Researcher: The target is an Arf-GAP domain-containing protein from Sporadotrichida, possibly just one domain of it.

Target sequence: MTQLLKDLLADPFNTYCVDCTKNISSHANISHGTFICLDCANVHRIELGMDKTYIKPIFEDLWDTYQLQVITFTGGNKQFWDFMKDYKTEQKPISIKYNTSEALYYKRRLAALVQDKSFEEKAPARNIDELMDKGLETGKKAVQKGEVLINQMGKAIDTKLQQWFK

Starting minibinder: NKEADKRRRELEKMFAKRADEFMKKHNFSKKQKKEAFNLYDKLVYELVGKPKPEEITEEDFEKAVKKLEEKFEKVRKR

The two are predicted to dock like this:
Amino acid sequence: MTQLLKDLLADPFNTYCVDCTKNISSHANISHGTFICLDCANVHRIELGMDKTYIKPIFEDLWDTYQLQVITFTGGNKQFWDFMKDYKTEQKPISIKYNTSEALYYKRRLAALVQDKSFEEKAPARNIDELMDKGLETGKKAVQKGEVLINQMGKAIDTKLQQWFK
Amino acid sequence: NKEADKRRRELEKMFAKRADEFMKKHNFSKKQKKEAFNLYDKLVYELVGKPKPEEITEEDFEKAVKKLEEKFEKVRKR
């Protein structure tokens, strides 16, 4: 086990499972860059299947460069917990939590950023007020494009009117 | 070695799919799945924990799948 993993697991946020918060971590969720216990690892595999989250043992398996980069980038459990807490889903059952738009977004964003790829998706709205703000911002952009076109037309019309009154 | 790491992930993904398919085909209960997954990590490591995963043949992979299925069958019969 590398010194990186030892240092990460010394942090109490990582020593204990991100999902149940009570049992000692024995597995990693590479998809989200987190540490989880055996019981929760089994729940991931049983309820989400083998492909929604990639679960591996911490101690009895090889860590490749990509996997180490993932956990280094996230620092482990705290980043994911805090992100999900903004959505108030950090304590939801595994089958619900990892099927949320924010958990899927987190997985996609993490994969892109670790590989030095750009990532242009906006985070999901955290509540109805933020959803309304995002809808309003999209509408403002559409109105701004329409205003540019209308202003260009208005300038042409004004020019014709000025000529007409000569 | 990036190529070896990519090969390990590919083999692991395929192996996971075969394990999932076996348990679905035989209607494993949640209790049976728990017992099977407690065995799974060691079986995966025996396949992909080798220094040169690019040397793992299809025959090696299918032999590992057969061993997995034998172990899972013992869980099913309990």

All structures and binding effects here are computed predictions, not measurements.

The first trial is p.Phe37Gly, in the binder's second helix. What happens?

Modeller: It is predicted to impair binding severely. Phe37 lies against the target's Arg45, Ile46 and Met50, and with glycine no reliable complex emerges. Losing the ring probably uncovers that largely nonpolar patch, and glycine may also loosen the helix.

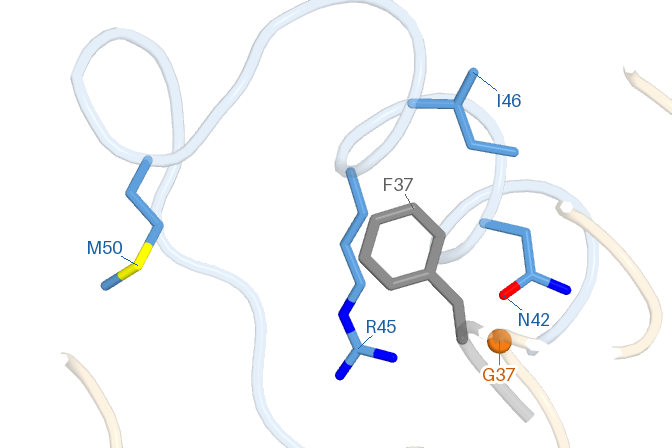
The p.Phe37Gly site near target Arg45, Ile46 and Met50, with the old side chain gray, the new residue orange and target residues blue. Dashes in these pictures mark polar contacts in a single prediction; a bond that most other predictions lack is treated as absent in the text.

Researcher: What about p.Arg8Leu, in the first helix, with p.Phe37Ile?

Modeller: That is a far poorer predicted binder, with no dependable placement. Arg8 normally rests on target Leu62. Branched isoleucine may be a poor substitute for a flat ring, but the two mutations cannot be separated.

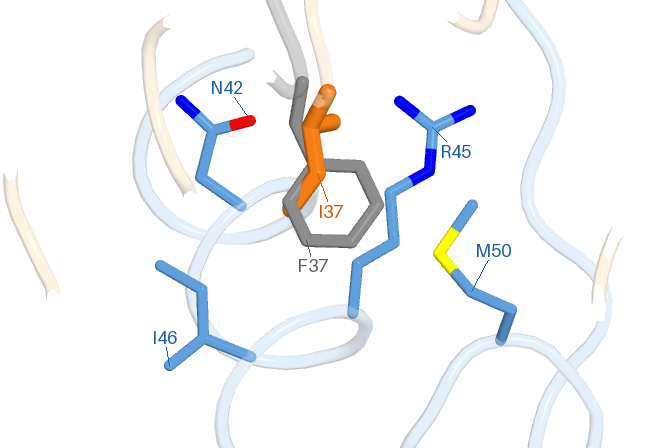
Mutation p.Phe37Ile beside target Arg45, Ile46 and Met50.

Researcher: And p.Arg9Phe with p.Lys34Arg?

Modeller: The pair is predicted to impair binding. Arg9 forms a salt bridge with target Asp64, whereas phenylalanine finds no lasting partner. Binder position 34 only grazes target Asn42 and Ile46 either way, so the lost charge pair is the likelier cause.

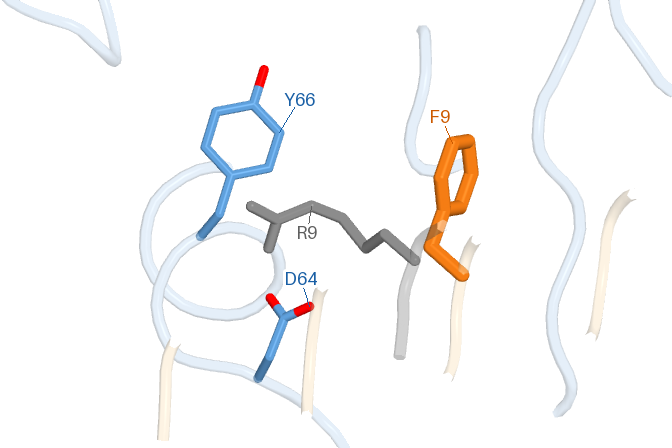
Mutation p.Arg9Phe with target Asp64 and Tyr66.

Researcher: How do p.Asp20Ser, p.Phe37Ser and p.Val48Tyr fare together?

Modeller: They give a poorer predicted binder. Ser37 hydrogen-bonds to target Asn42 and still meets Arg45, but gives up Ile46 and Met50. Ser20 hydrogen-bonds to the target's Asp51 and Met50 backbone, while Tyr48 only brushes its Asp61 and Leu62. The binder's Arg9 also loses its salt bridge. The new polar contacts apparently cannot cover the losses.

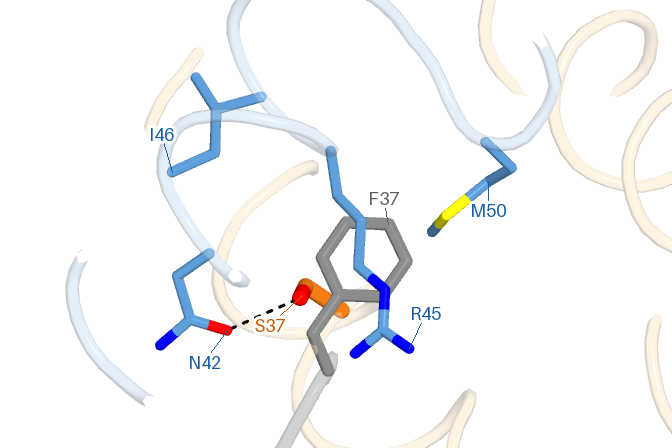
Mutation p.Phe37Ser among target Asn42, Arg45, Ile46 and Met50.

Researcher: What of p.Arg8Ser with p.Phe37Pro?

Modeller: They are predicted to impair binding greatly, and no credible complex forms. Serine shortens the side chain that reached target Leu62, while proline removes the ring and tends to disrupt helices. Either could contribute.

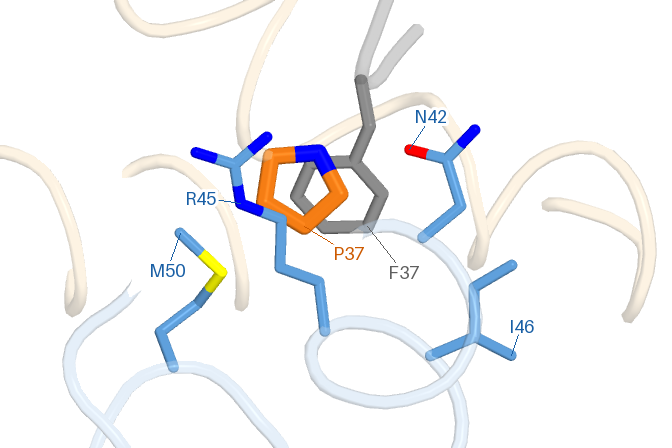
Mutation p.Phe37Pro overlaid on the earlier design's pose, near target Arg45, Ile46 and Met50.

Researcher: What does p.Tyr40Met do in the second helix?

Modeller: It is predicted to improve binding, and this design becomes the reference. Both side chains lie against target Met50, but flexible methionine may fit more easily. The binder's Asp5 gains a hydrogen bond to the target's Thr65 backbone, and its Lys34 settles against target Asn42. Other contacts lapse, including binder Asp41's hydrogen bond to target His27, so the benefit may reflect a general resettling.

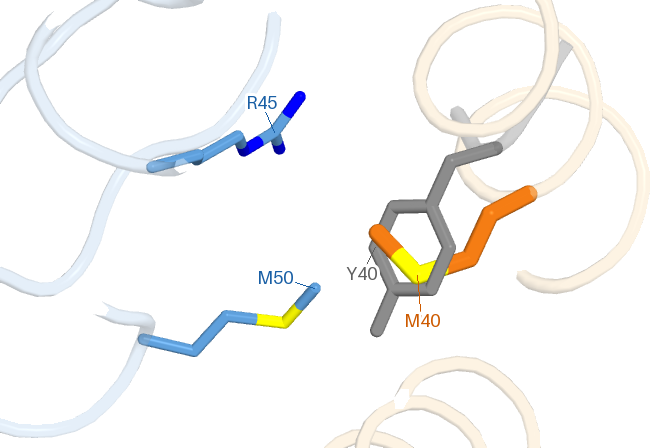
Mutation p.Tyr40Met next to target Arg45 and Met50.

Researcher: And p.Asp5Glu, early in the first helix?

Modeller: Predicted binding is essentially unchanged, so the reference stays. The longer glutamate adds packing against target Thr65, but keeps the same hydrogen bonds to it and the same negative charge near target Asp64.

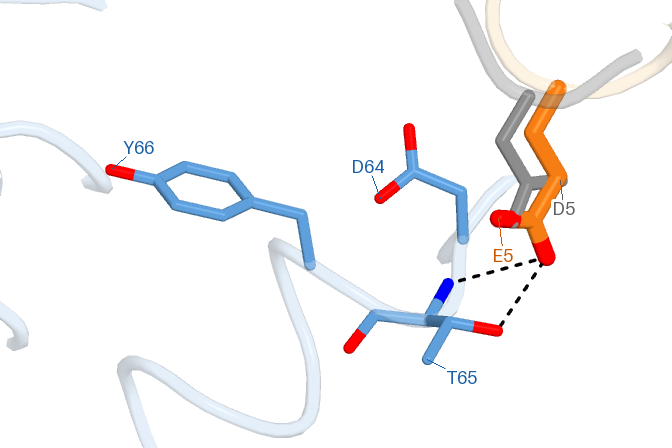
Mutation p.Asp5Glu with target Asp64, Thr65 and Tyr66.

Researcher: How about p.Lys34Leu?

Modeller: It makes a much poorer predicted binder. Lys34 spans target Asn42 and Ile46, while leucine reaches only Asn42, and the binder's Lys33 also slips off Ile46. Lysine's long, flexible chain may suit this half-polar spot, though these small changes hardly explain so large a drop.

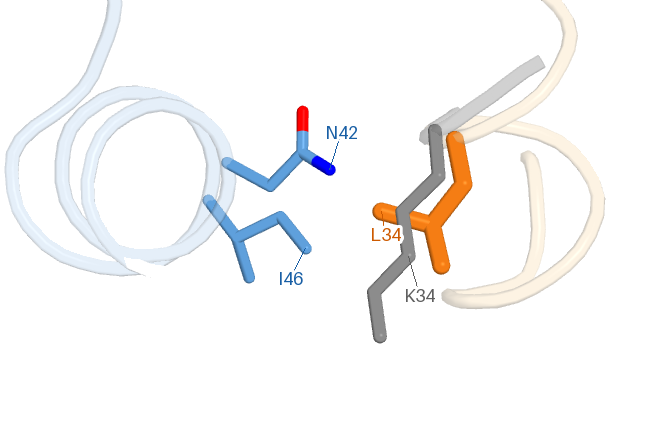
Mutation p.Lys34Leu beside target Asn42 and Ile46.

Researcher: What comes of p.Glu12Lys with p.Lys34Arg?

Modeller: The combination is predicted to impair binding sharply. Glu12 hydrogen-bonds to target Tyr54. Lysine trades that for a salt bridge to target Asp61 and a hydrogen bond to the target's Leu62 backbone. Meanwhile, Arg34 misses target Ile46, and binder Phe37 and Met40 both leave target Met50. An attractive new charge pair seems not to offset the lost packing.

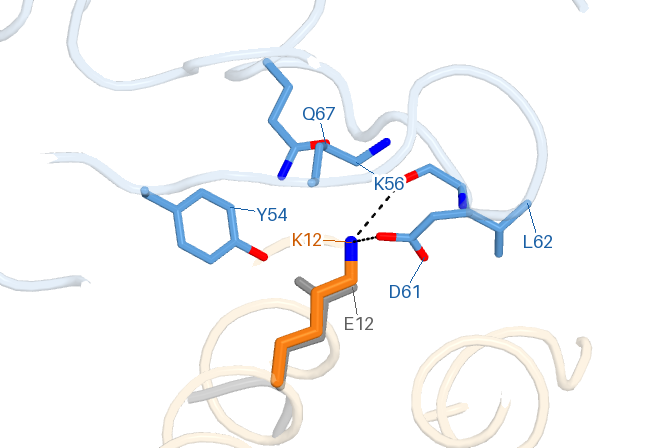
Mutation p.Glu12Lys with target Tyr54, Asp61 and Leu62.

Researcher: And p.Phe37Gly with p.Val48Ala?

Modeller: This is a far poorer predicted binder, lacking any trustworthy placement. Val48 only skims target Leu62, and the glycine was damaging alone, so the missing ring is probably explanation enough.

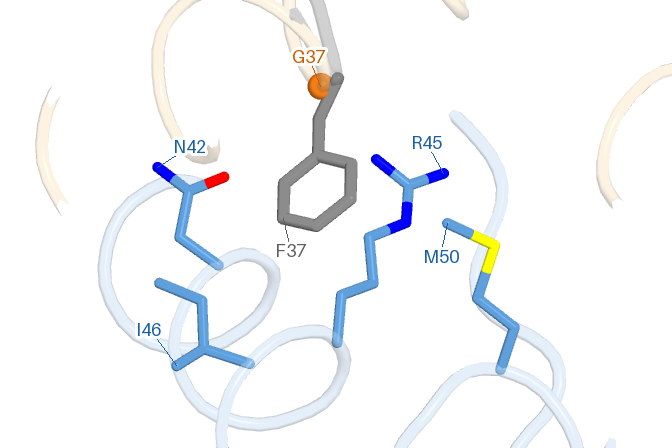
Mutation p.Phe37Gly laid onto the earlier design's pose, by target Arg45, Ile46 and Met50.

Researcher: What about p.Glu12Met with p.Lys33Glu?

Modeller: They are predicted to impair binding heavily, leaving the complex uncertain. Methionine cannot reproduce glutamate's hydrogen bond to target Tyr54, and Glu33 puts a shorter, acidic chain where lysine leaned on target Ile46. Which matters more is unresolved.

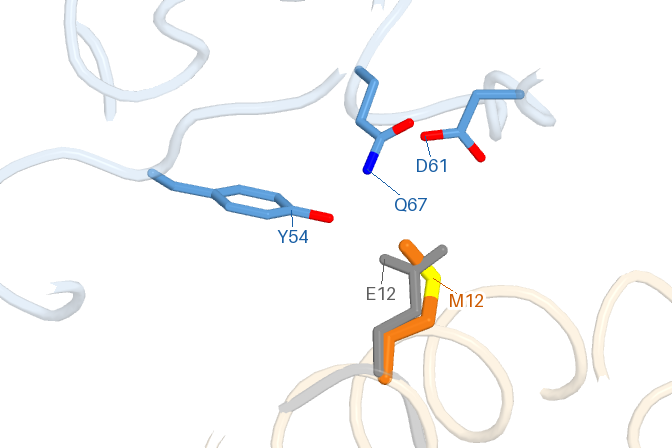
Mutation p.Glu12Met superimposed on the earlier design's pose, with target Tyr54, Asp61 and Gln67.

Researcher: How does the design take p.Arg9Lys, p.Lys33Tyr and p.Met40Asn?

Modeller: It becomes a much poorer predicted binder, with no convincing docking. In the reference, Arg9 pairs with target Asp64 and touches Tyr66, Lys33 meets target Ile46, and Met40 covers target Met50. Lysine keeps the charge, but tyrosine adds bulk and polar asparagine seems ill suited to a methionine partner. No single mutation can be blamed.

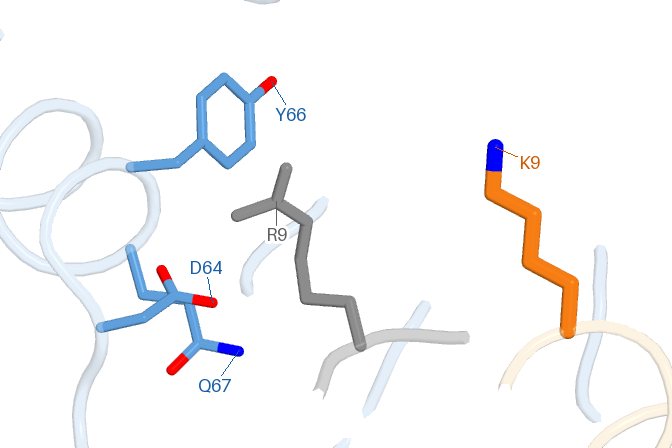
Mutation p.Arg9Lys placed on the earlier design's pose, near target Asp64, Tyr66 and Gln67.

Researcher: And p.Asp5Glu, p.Phe37Arg and p.Asp41His together?

Modeller: They are predicted to impair binding drastically, and no reliable arrangement appears. Glu5 was harmless alone, which points to the other two. The binder's Asp41 forms a salt bridge with target Arg45 and rests on Pro57. Histidine removes that negative charge, while Arg37 would bring a positive one toward the same arginine.

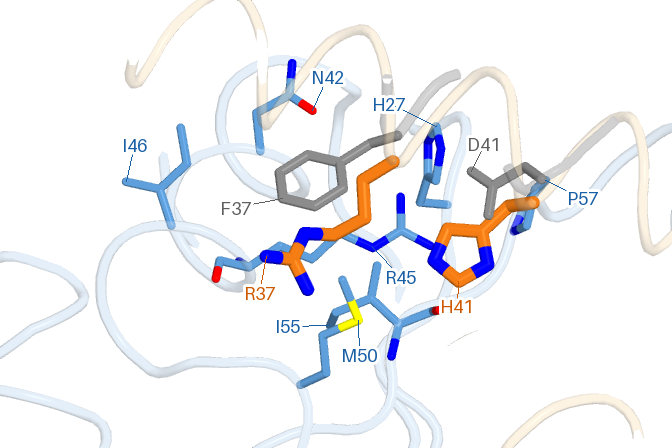
Mutations p.Phe37Arg and p.Asp41His overlaid on the earlier design's pose, with target Arg45, Ile46, Met50 and Pro57.

Researcher: What happens with p.Ala16Ser and p.Asp41Leu?

Modeller: The result is a far poorer predicted binder that finds no dependable position. Ala16 has only a glancing contact with target Met50, so I suspect the leucine, which cannot pair with target Arg45.

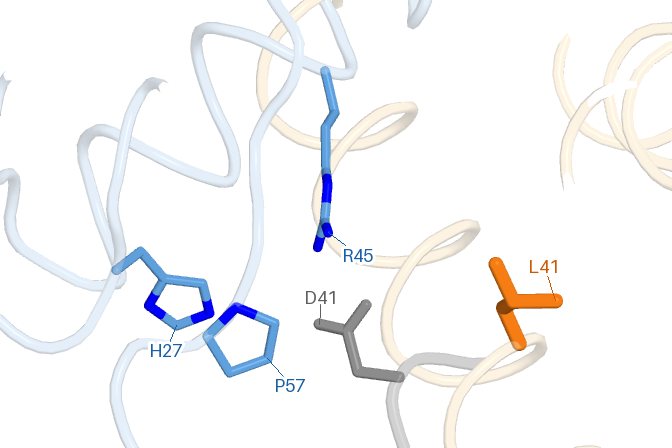
Mutation p.Asp41Leu laid onto the earlier design's pose, with target His27, Arg45 and Pro57.

Researcher: What about p.Asp5Glu with p.Tyr45Val?

Modeller: This pair is predicted to improve binding, and both enter the reference. Glu5 again keeps its hydrogen bonds to target Thr65 and adds packing there. Binder Tyr45 lay across target Glu60, Asp61 and Leu62, whereas valine touches only Asp61. Since Glu5 alone made no difference, valine probably drives the gain, perhaps because a smaller side chain sits more easily against this loop.

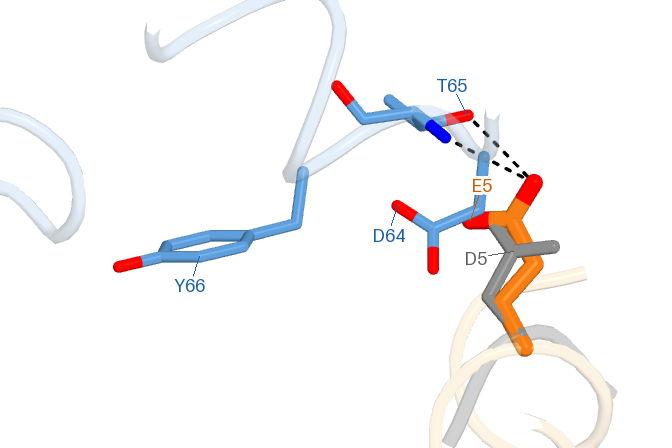
Mutation p.Asp5Glu beside target Asp64, Thr65 and Tyr66.

Researcher: How do p.Glu3Lys and p.Ala16Lys, in the first helix, do with p.Glu55Asn, in a loop?

Modeller: They yield a better predicted binder, which becomes the reference. Unlike the short alanine, Lys16 reaches the target's Ile55 backbone and hydrogen-bonds to it, despite nearing the positive target Arg45. Binder Glu12 also regains packing against target Tyr54. Binder positions 3 and 55 make no persistent target contact, but the trio also raises the binder's net charge, so Lys16 cannot take sole credit.

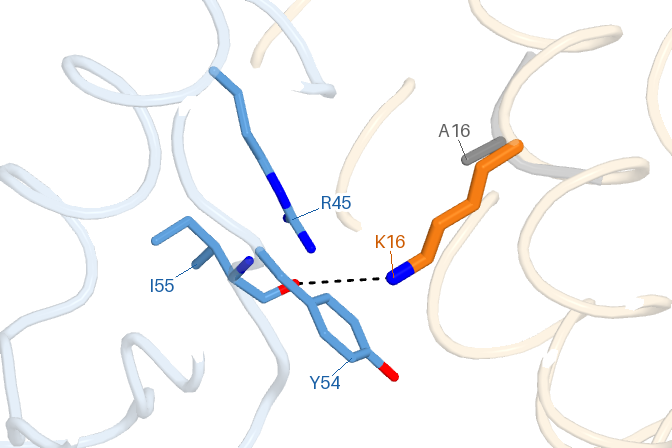
Mutation p.Ala16Lys with target Arg45, Tyr54 and Ile55.

Researcher: And p.Val44Asn, in the second helix, with p.Arg78Gln at the C-terminus?

Modeller: These are predicted to improve binding and join the reference. Neither position holds a lasting target contact before or after. Binder Lys16 even loses its backbone hydrogen bond, and Phe37 leaves target Met50. The contacts do not explain this gain.

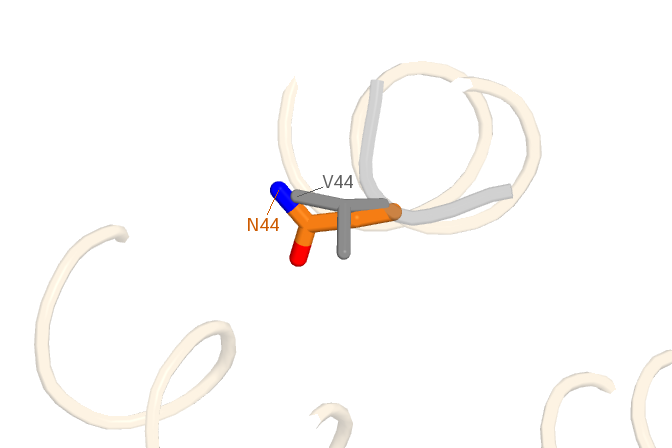
Mutation p.Val44Asn, with no target residue close enough to draw.

Researcher: What does p.Lys30Glu with p.Phe37Met do?

Modeller: It is predicted to impair binding severely, with no credible complex, so the reference stands. Binder Lys30 and Phe37 both lean on target Ile46, and the ring also covers target Arg45. Methionine is nonpolar but lacks that flat face, and glutamate shortens the side chain at 30 and reverses its charge. Either may be responsible.

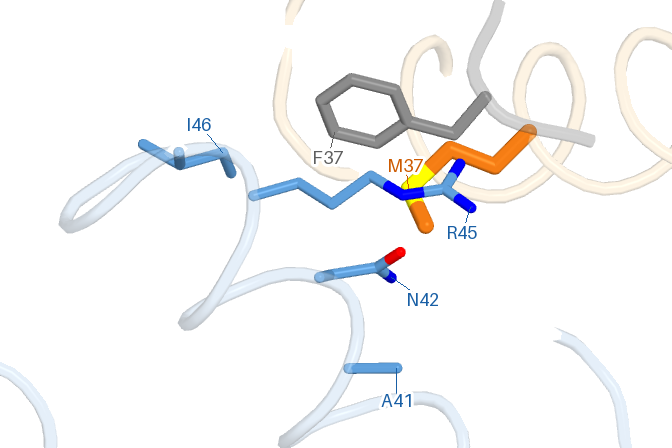
Mutation p.Phe37Met near target Asn42, Arg45 and Ile46.

Researcher: Which design is best overall?

Modeller: The one carrying p.Glu3Lys, p.Asp5Glu, p.Ala16Lys, p.Tyr40Met, p.Val44Asn, p.Tyr45Val, p.Glu55Asn and p.Arg78Gln. It is a far better predicted binder than the start, with a confidently modelled interface.

Its sequence is: NKKAEKRRRELEKMFKKRADEFMKKHNFSKKQKKEAFNLMDKLNVELVGKPKPENITEEDFEKAVKKLEEKFEKVRKQ

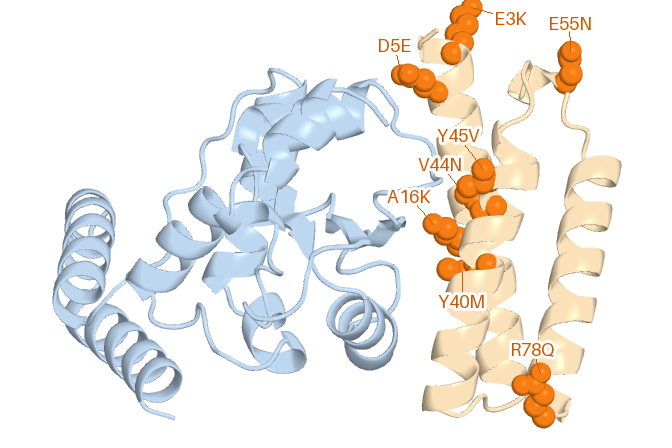
The whole final complex, with the target pale blue, the binder pale orange and side chains that differ from the start as orange spheres.

Researcher: So what does this target want from a binder?

Modeller: The predictions favor a second helix that covers the target's Arg45, Ile46 and Met50. That means phenylalanine at binder position 37, methionine at 40, and aspartate at 41 to pair with Arg45. They favor keeping the long lysines at 30, 33 and 34 against target Ile46, and a compact valine at binder position 45 beside target Asp61.

On the first helix, they favor arginine at 9 for target Asp64, glutamate at 12 for target Tyr54, and either aspartate or glutamate at 5 for target Thr65. Lysine at 16 is accommodated, though its own contribution is uncertain.

They argue against replacing binder Phe37 or Lys34, removing the charge partners of target Arg45 and Asp64, or trading nonpolar packing for extra polar contacts. The evidence is most direct for binder positions 34, 37 and 40, where single mutations shift predicted binding. Most other preferences are inferred from mutations made together.